Designing a nanobody against a MoaD/ThiS family protein

The target is a Methanogenium protein of the MoaD/ThiS family, a group of small, ubiquitin-like sulfur carriers. The site spans an early loop and helix, a second helical stretch, part of the sheet and the proline-containing run near the C terminus. Every structure and binding effect described here is a computer prediction, with no measurement behind it.

Target sequence: MKITIRSFARFREIFGEARTIETTGDAKPKNVLYSLCEDEGCTELLFVPDGTLHPHITVMLNGKRLSARETEETTLTAGDVLVIYPPVSGG

Starting nanobody: QVQLQESGGGLVQAGGSLRLSCAASGSISSANSYGWYRQAPGKQRELVAAIFSFDIKTYANSVKGRFTISRDNAANTVYLQMNSLKPEDTAVYYCNVEEADDGGHFEDYWGQGTQVTVSS

Structure prediction before any mutation:
């Protein structure tokens, strides 16, 4: 199935503004984002070393912000749109 | 309004090192990320390294393990430490600051560039 990933701010330079990812029918947002990072060679941008999503990265699914747990547990459907947004100022 | 000034470029032999600095003036309290870009003659400008809030960093594959981006918030300065330089790193290097406004929009500010030339 096809999932659209939209990137904002400097993430557009790294991932492109909008990108279609082909994935399995039971994929989770975390898995799709991990695959994206492997393709670009930038796993450290979205993930901490233990393999979990960086807590300050914003992920939205069809306009709803997801918690870190939701990125691991939500099942994607064809045509879903994930949005990734870099950390906003916090130090 | 943010103004950026790059420094630290120059001529260096392959295998050598340079440290680029980008001093920011004006209000940068809303800066979300800094980037170093480079443009070689006849090529498109490319992202070399970026640093975000919380010291999250990323690098172009061609420079990983050789270049390190860092920032000094007290000095409003971002750095690019370039080690093990290769002739392919020859380019004009640009600093960029990306700020978010309170409406979720982003504005970019660019420096003038500093030349890095790596001889074989």
């Amino acid at each position: 199935m096809k999932i659209t990933i939209r990137s904002f701010a400097r993430f557009r330079e790294i991932f492109g503004e909008a990108r279609t990812i082909e994935t399995t029918g039971d994929a989770k947002p975390k898995n799709v984002l991990y695959s994206l990072c492997e393709d670009e060679g930038c796993t450290e941008l979205l993930f901490v070393p233990d393999g979990t999503l960086h807590p300050h990265i914003t992920v939205m699914l069809n306009g709803k912000r997801l918690s870190a747990r939701e990125t691991e547990e939500t099942t994607l459907t064809a045509g879903d749109v994930l949005v990734i947004y870099p950390p906003v100022s916090g130090g | 309004q943010v103004q950026l000034q790059e420094s630290g470029g120059g001529l260096v032999q392959a295998g050598g090192s340079l440290r680029l600095s980008c001093a920011a003036s004006g209000s940068i309290s809303s800066a979300n990320s800094y980037g170093w870009y480079r443009q070689a003659p006849g090529k498109q400008r490319e992202l070399v390294a970026a640093i975000f809030s919380f010291d999250i960093k990323t690098y172009a594959n061609s420079v990983k393990g050789r270049f390190t981006i860092s920032r000094d918030n007290a000095a409003n300065t971002v750095y690019l430490q370039m080690n093990s330089l290769k002739p392919e790193d020859t380019a004009v290097y640009y600093c960029n600051v990306e700020e978010a406004d309170d409406g979720g929009h982003f504005e970019d500010y660019w420096g003038q560039g500093t030349q890095v030339t790596v001889s074989s």

Numbering runs sequentially along each chain, without an antibody numbering scheme. In the starting model, the binder's S33 (CDR1), Y37 (framework), N96 and E98 (both CDR3) hydrogen bond to target R10. The binder's CDR2 residues F52, F54, I56 and T58 cover a largely nonpolar patch that includes target F11, L45, P86 and P87. Each trial mutates the binder and is compared with the incumbent, the best design so far.

Trial 1 combines G35V in CDR1 with F52L in CDR2, and predicted binding is reduced. V35 presses against target R10, which the glycine only grazed. L52 keeps target R10 and L45 but lets go of F11, P86 and P87, suggesting that leucine cannot span the patch as the ring does. The binder also loses hydrogen bonds to R10 from Y37 and the S33 backbone, and its D108 comes near the like-charged target E13. Either mutation could be responsible.

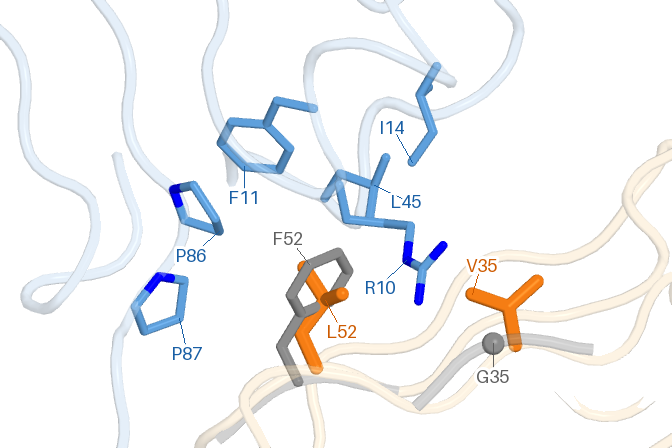
F52L and G35V near target R10, F11, L45, P86 and P87, with old side chains in gray, new ones in orange and target residues in blue. Only one of the repeated predictions is pictured each time, with dashes for its possible hydrogen bonds; the discussion ignores those that don't recur across predictions.

Trial 2, S53G in CDR2, is predicted to destabilize the complex severely. The serine rested against target S89, and without it the model cannot place the binder reliably. So small a contact hardly explains this, though glycine's flexibility might loosen the loop carrying the binder's F52 and F54.

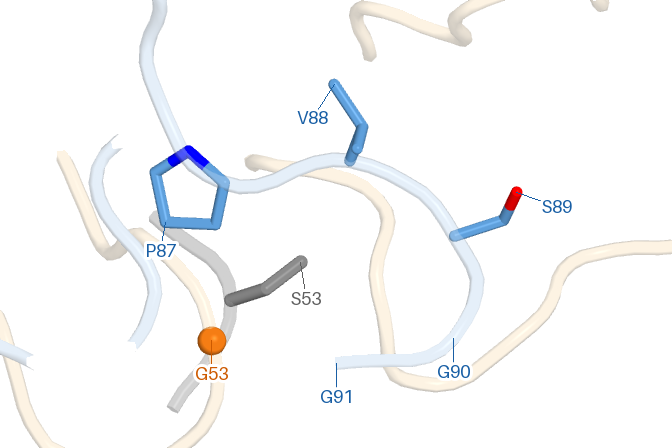
S53G beside the target's tail, from P87 to G91.

Trial 3 pairs S53E with K57Q, both in CDR2, and is expected to hurt. E53 only brushes target P87 and S89, and the binder's N32 loses its hydrogen bond to the S89 backbone. Q57, like the lysine before it, stays at the fringe near target E44. Adding a negative charge and removing a positive one may be unhelpful near that glutamate, but the two effects cannot be separated.

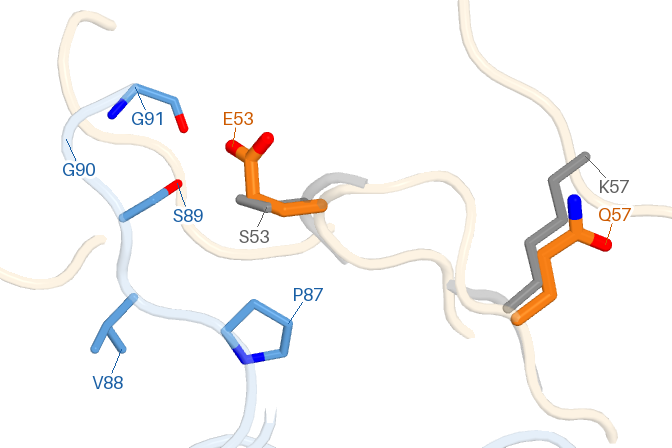
S53E and K57Q, with target P87, V88 and S89.

In trial 4, G35W in CDR1 and G104V in CDR3 make the nanobody far less likely to bind, by the model. No dependable complex emerges. G104 had no lasting target contact, whereas G35 lay at the edge of target R10, where an indole ring could crowd the binder's hydrogen-bonding groups. That is only a suspicion from this pair.

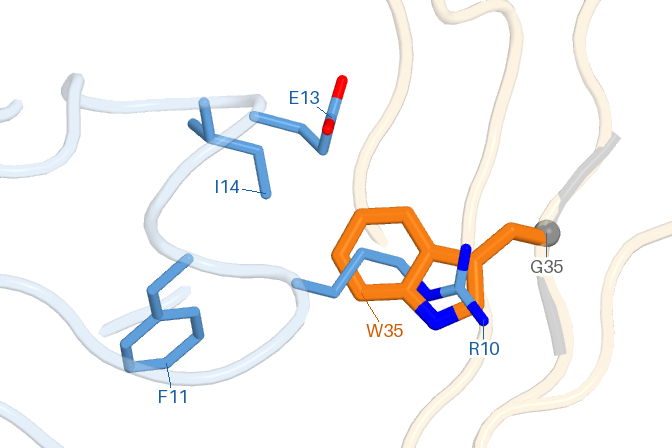
G35W laid onto the earlier design's pose, near target R10, F11, E13 and I14.

Trial 5 makes F52E in CDR2 and N96Q in CDR3, and predicted binding is sharply reduced. The model finds no convincing arrangement. F52 covered target R10, F11, L45, P86 and P87, a mostly greasy setting in which a carboxylate would be costly to bury. N96 hydrogen bonded to R10, and the longer glutamine may not fit the same geometry.

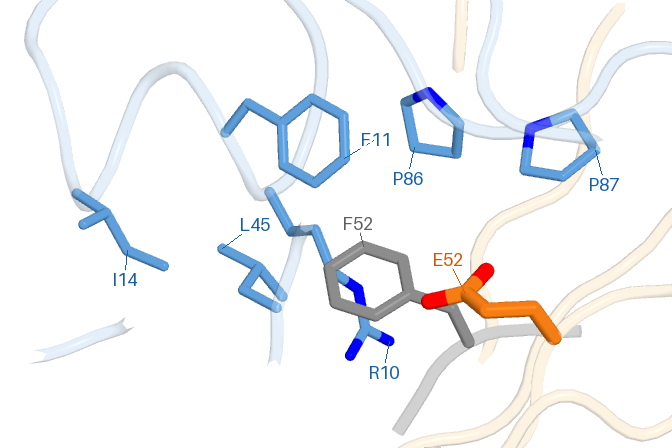
F52E among target R10, F11, I14, L45, P86 and P87.

With Y59R in CDR2, trial 6 leaves predicted binding essentially unchanged. Both side chains make only glancing contact with target E44. An arginine near a glutamate looks attractive, but no salt bridge appears, and the starting design remains the incumbent.

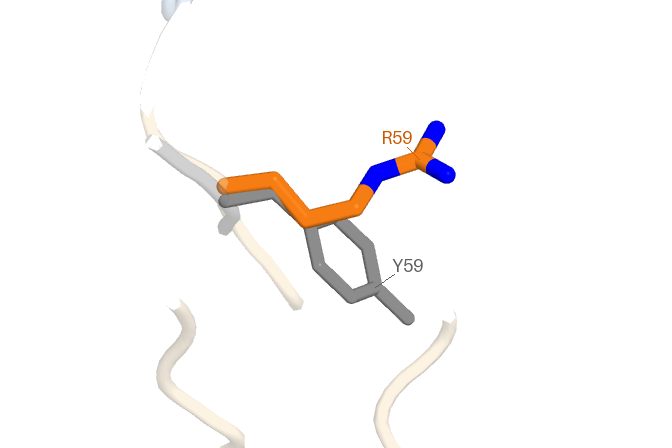
Y59R, with no target residue close enough to be drawn.

Trial 7 brings K57Y in CDR2 and E98K in CDR3, and is expected to hurt badly. The binder's position becomes uncertain. K57 was marginal, but E98 lay against target A9 and R10 and hydrogen bonded to the R10 backbone. Lysine cannot accept a hydrogen bond and puts positive charge near target R10 and R12, making it the likelier culprit, though it is not tested alone.

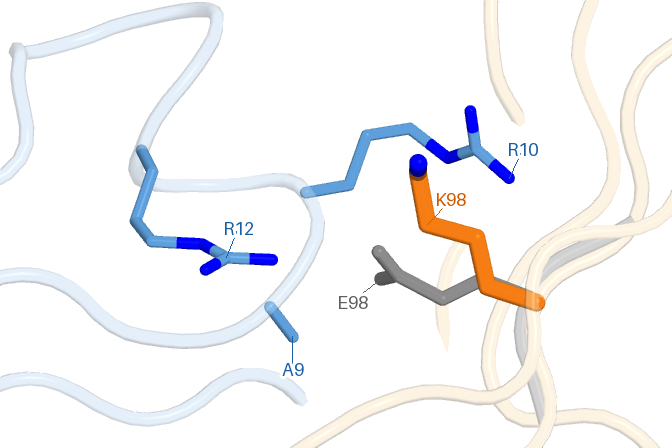
E98K laid onto the earlier design's pose, near target A9, R10 and R12.

Trial 8 tries G35Y alone, which is predicted to destabilize the complex strongly. The glycine's light contact with target R10 gives way to a model with no trustworthy docking. Aromatic rings often stack well on arginine, but there seems to be no room for one here.

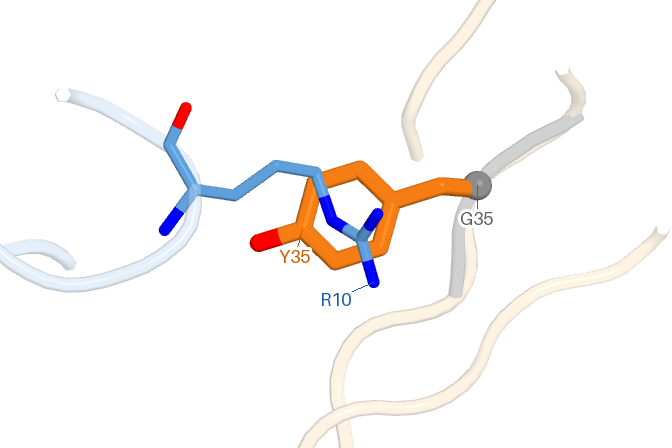
G35Y laid onto the earlier design's pose, next to target R10.

After S33V in CDR1, trial 9, the nanobody is much less likely to bind in the model. No reliable binding mode is found. The serine hydrogen bonded to target R10 through both backbone and side chain. Valine has no hydroxyl, and its branched shape may disturb the backbone bond too.

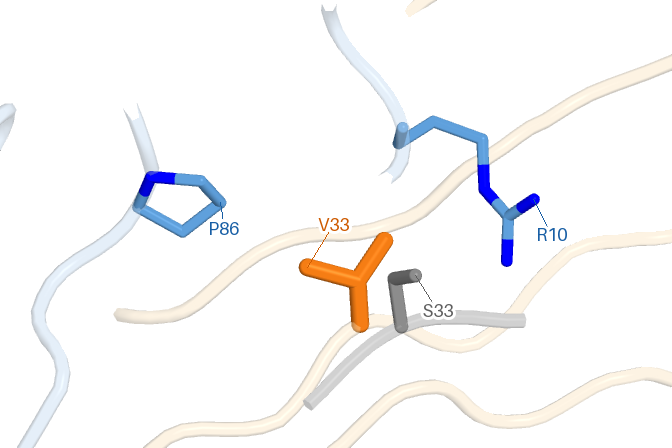
S33V with target R10 and P86.

Trial 10 introduces G104Y and F106Y in CDR3, and predicted binding is improved. Where the glycine made no lasting contact, Y104 lies against target F8 and Y85, a natural setting for an aromatic ring. Y106 keeps the phenylalanine's contact with target A9 and also rests on and hydrogen bonds to R12, plausibly through its added hydroxyl. The binder's N32 loses its bond to the target S89 backbone, evidently an affordable cost. Both tyrosines are carried forward in the new incumbent.

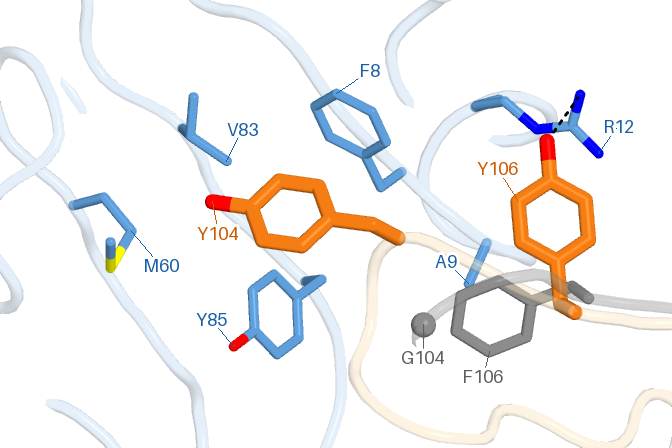
G104Y and F106Y with target F8, A9, R12 and Y85.

Trial 11 combines S30E in CDR1 with the reversion Y104G, and is expected to hurt. Neither serine nor glutamate at binder position 30 holds a target contact. Removing the tyrosine gives up target F8 and Y85, and the binder's Y106 loses its hydrogen bond to R12. This suggests that Y104 contributes directly and steadies its neighbor, although S30E could share the blame.

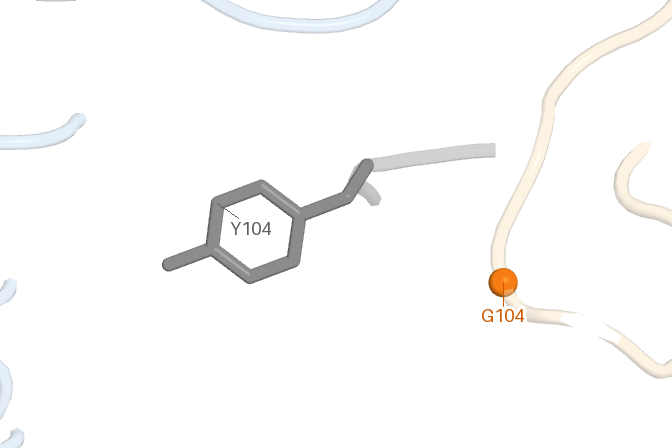
Y104G, with the old binder laid onto the new pose and no target residue close enough to be drawn.

Trial 12, H105T in CDR3, is predicted to destabilize the complex. Neither residue has a persistent target contact, yet the adjacent binder Y106 loses both its packing and its hydrogen bond with target R12. The histidine probably helps shape the loop between the tyrosines.

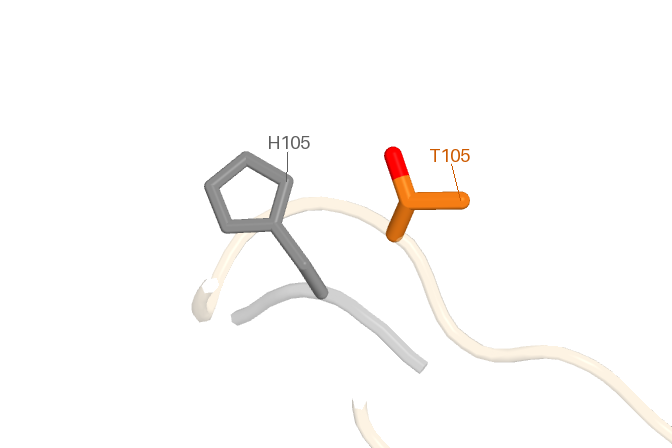
H105T, with no target residue near enough to be shown.

Trial 13 makes E98L in CDR3, and predicted binding is greatly reduced. The model no longer settles on a complex. Leucine might replace the glutamate's packing against target A9 and R10, but it cannot hydrogen bond to the R10 backbone. Together with the lysine variant, this points to a need for a hydrogen-bond acceptor, perhaps an acidic one.

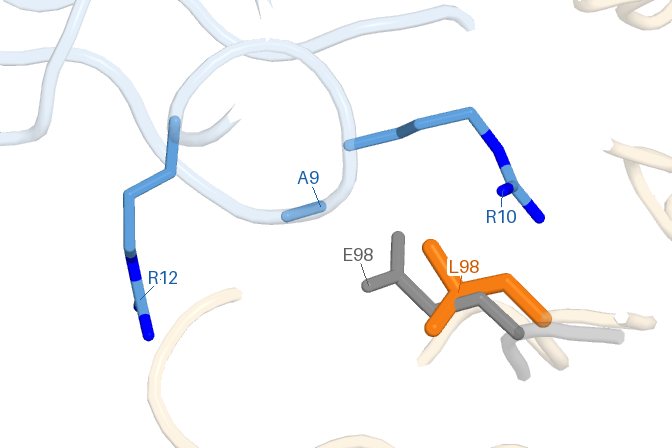
E98L beside target A9, R10 and R12.

Trial 14 pairs G35D in CDR1 with A100T in CDR3, and the design is far less likely to bind, by the model. The new contacts look appealing: D35 forms a salt bridge with target R10, as do the binder's E98 and D108, and E98 also pairs with target R12. But the binder's S33 loses its hydrogen bonds to R10, Y106 loses its bond to R12, and T100 drops the alanine's faint contact with target V88. The salt bridges apparently fail to repay the disrupted network and the cost of burying charge, though neither mutation is isolated.

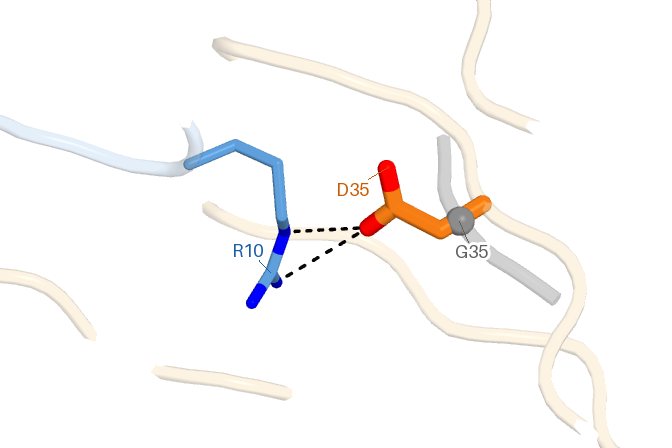
G35D next to target R10.

Trial 15 tests G35W by itself, and it is expected to hurt severely. As with tyrosine, replacing the glycine beside target R10 leaves no credible complex. Tryptophan is therefore damaging without G104V, at least in this incumbent. Every substitution tried at binder position 35 fits the idea that the space needs to stay open.

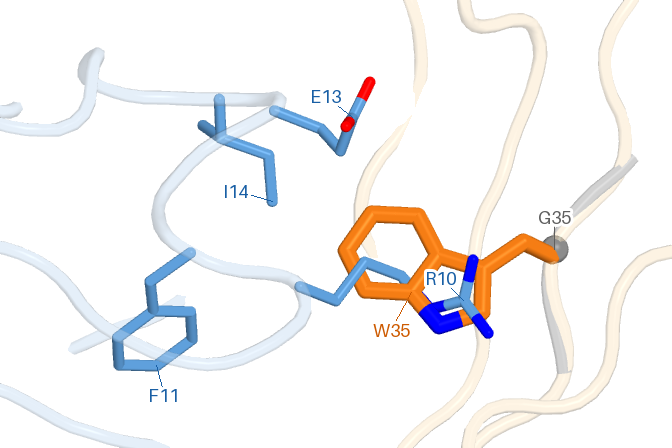
G35W laid onto the earlier design's pose, with target R10, F11, E13 and I14.

Trial 16, T58Y in CDR2, is predicted to stabilize the complex. Threonine reached only target L45, while tyrosine keeps that contact and extends to I14 and C42. The binder's framework L47 also gains contact with target R10. The larger ring seems to cover nonpolar surface that threonine left unused, and Y58 joins the incumbent.

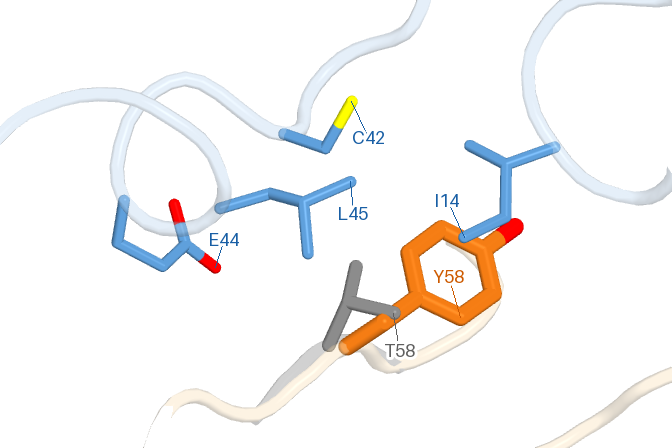
T58Y with target I14, C42, E44 and L45.

Trial 17 makes F54L in CDR2 and G103K in CDR3, and predicted binding is reduced by a wide margin. L54 keeps target H56 but loses P87. The binder's I56 also leaves P87, and its L47 leaves target R10. K103 lies against target Y85, where the glycine lightly touched F8, A9, Y85 and V88. Uncovering the proline is a plausible cause, but so is replacing a loop glycine with a long, charged residue.

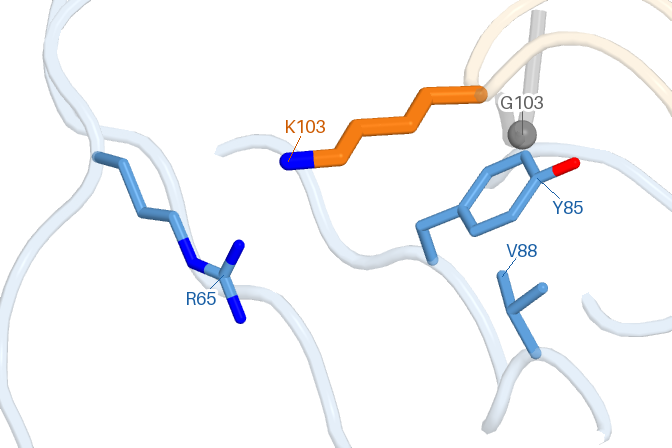
G103K with target R65, Y85 and V88.

The best design overall comes from trial 16 and carries T58Y, G104Y and F106Y. Its predicted binding is greatly improved over the start, and its interface is modelled with confidence.

Final sequence: QVQLQESGGGLVQAGGSLRLSCAASGSISSANSYGWYRQAPGKQRELVAAIFSFDIKYYANSVKGRFTISRDNAANTVYLQMNSLKPEDTAVYYCNVEEADDGYHYEDYWGQGTQVTVSS

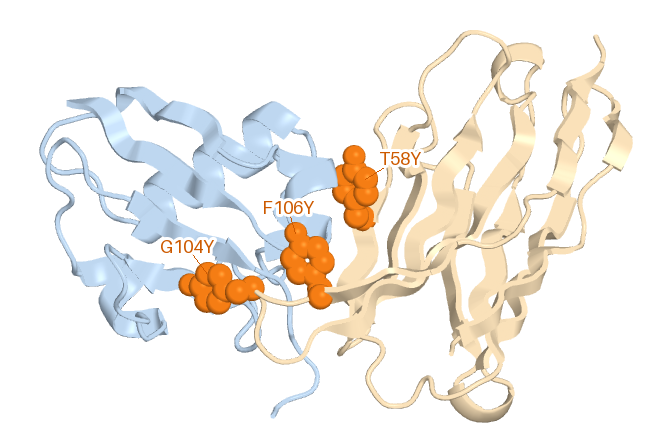
The final complex, with the target in pale blue, the binder in pale orange and the side chains that differ from the start as orange spheres.

For this target, the predictions favor an undisturbed polar pocket around its R10. That means keeping the binder's S33, Y37, N96 and E98 as hydrogen-bond partners and leaving glycine at position 35. The direct evidence is strongest for S33, E98 and G35.

Around that pocket, the predictions favor aromatic side chains. Binder F52, F54 and I56 cover the patch around target F11, L45, H56 and the prolines, and Y58 extends that coverage to target I14 and C42. On the other flank, binder Y104 meets target F8 and Y85, while Y106 engages target A9 and R12. Binder S53 and H105 seem worth keeping, possibly for loop shape, whereas position 59 tolerates arginine.

The changes to avoid, by these predictions, are bulk at binder position 35, nonpolar replacements for S33 or E98, and salt bridges to target R10 that displace existing hydrogen bonds. Shrinking the binder's F52 or F54 to leucine also looks risky, though each was tried only alongside another mutation.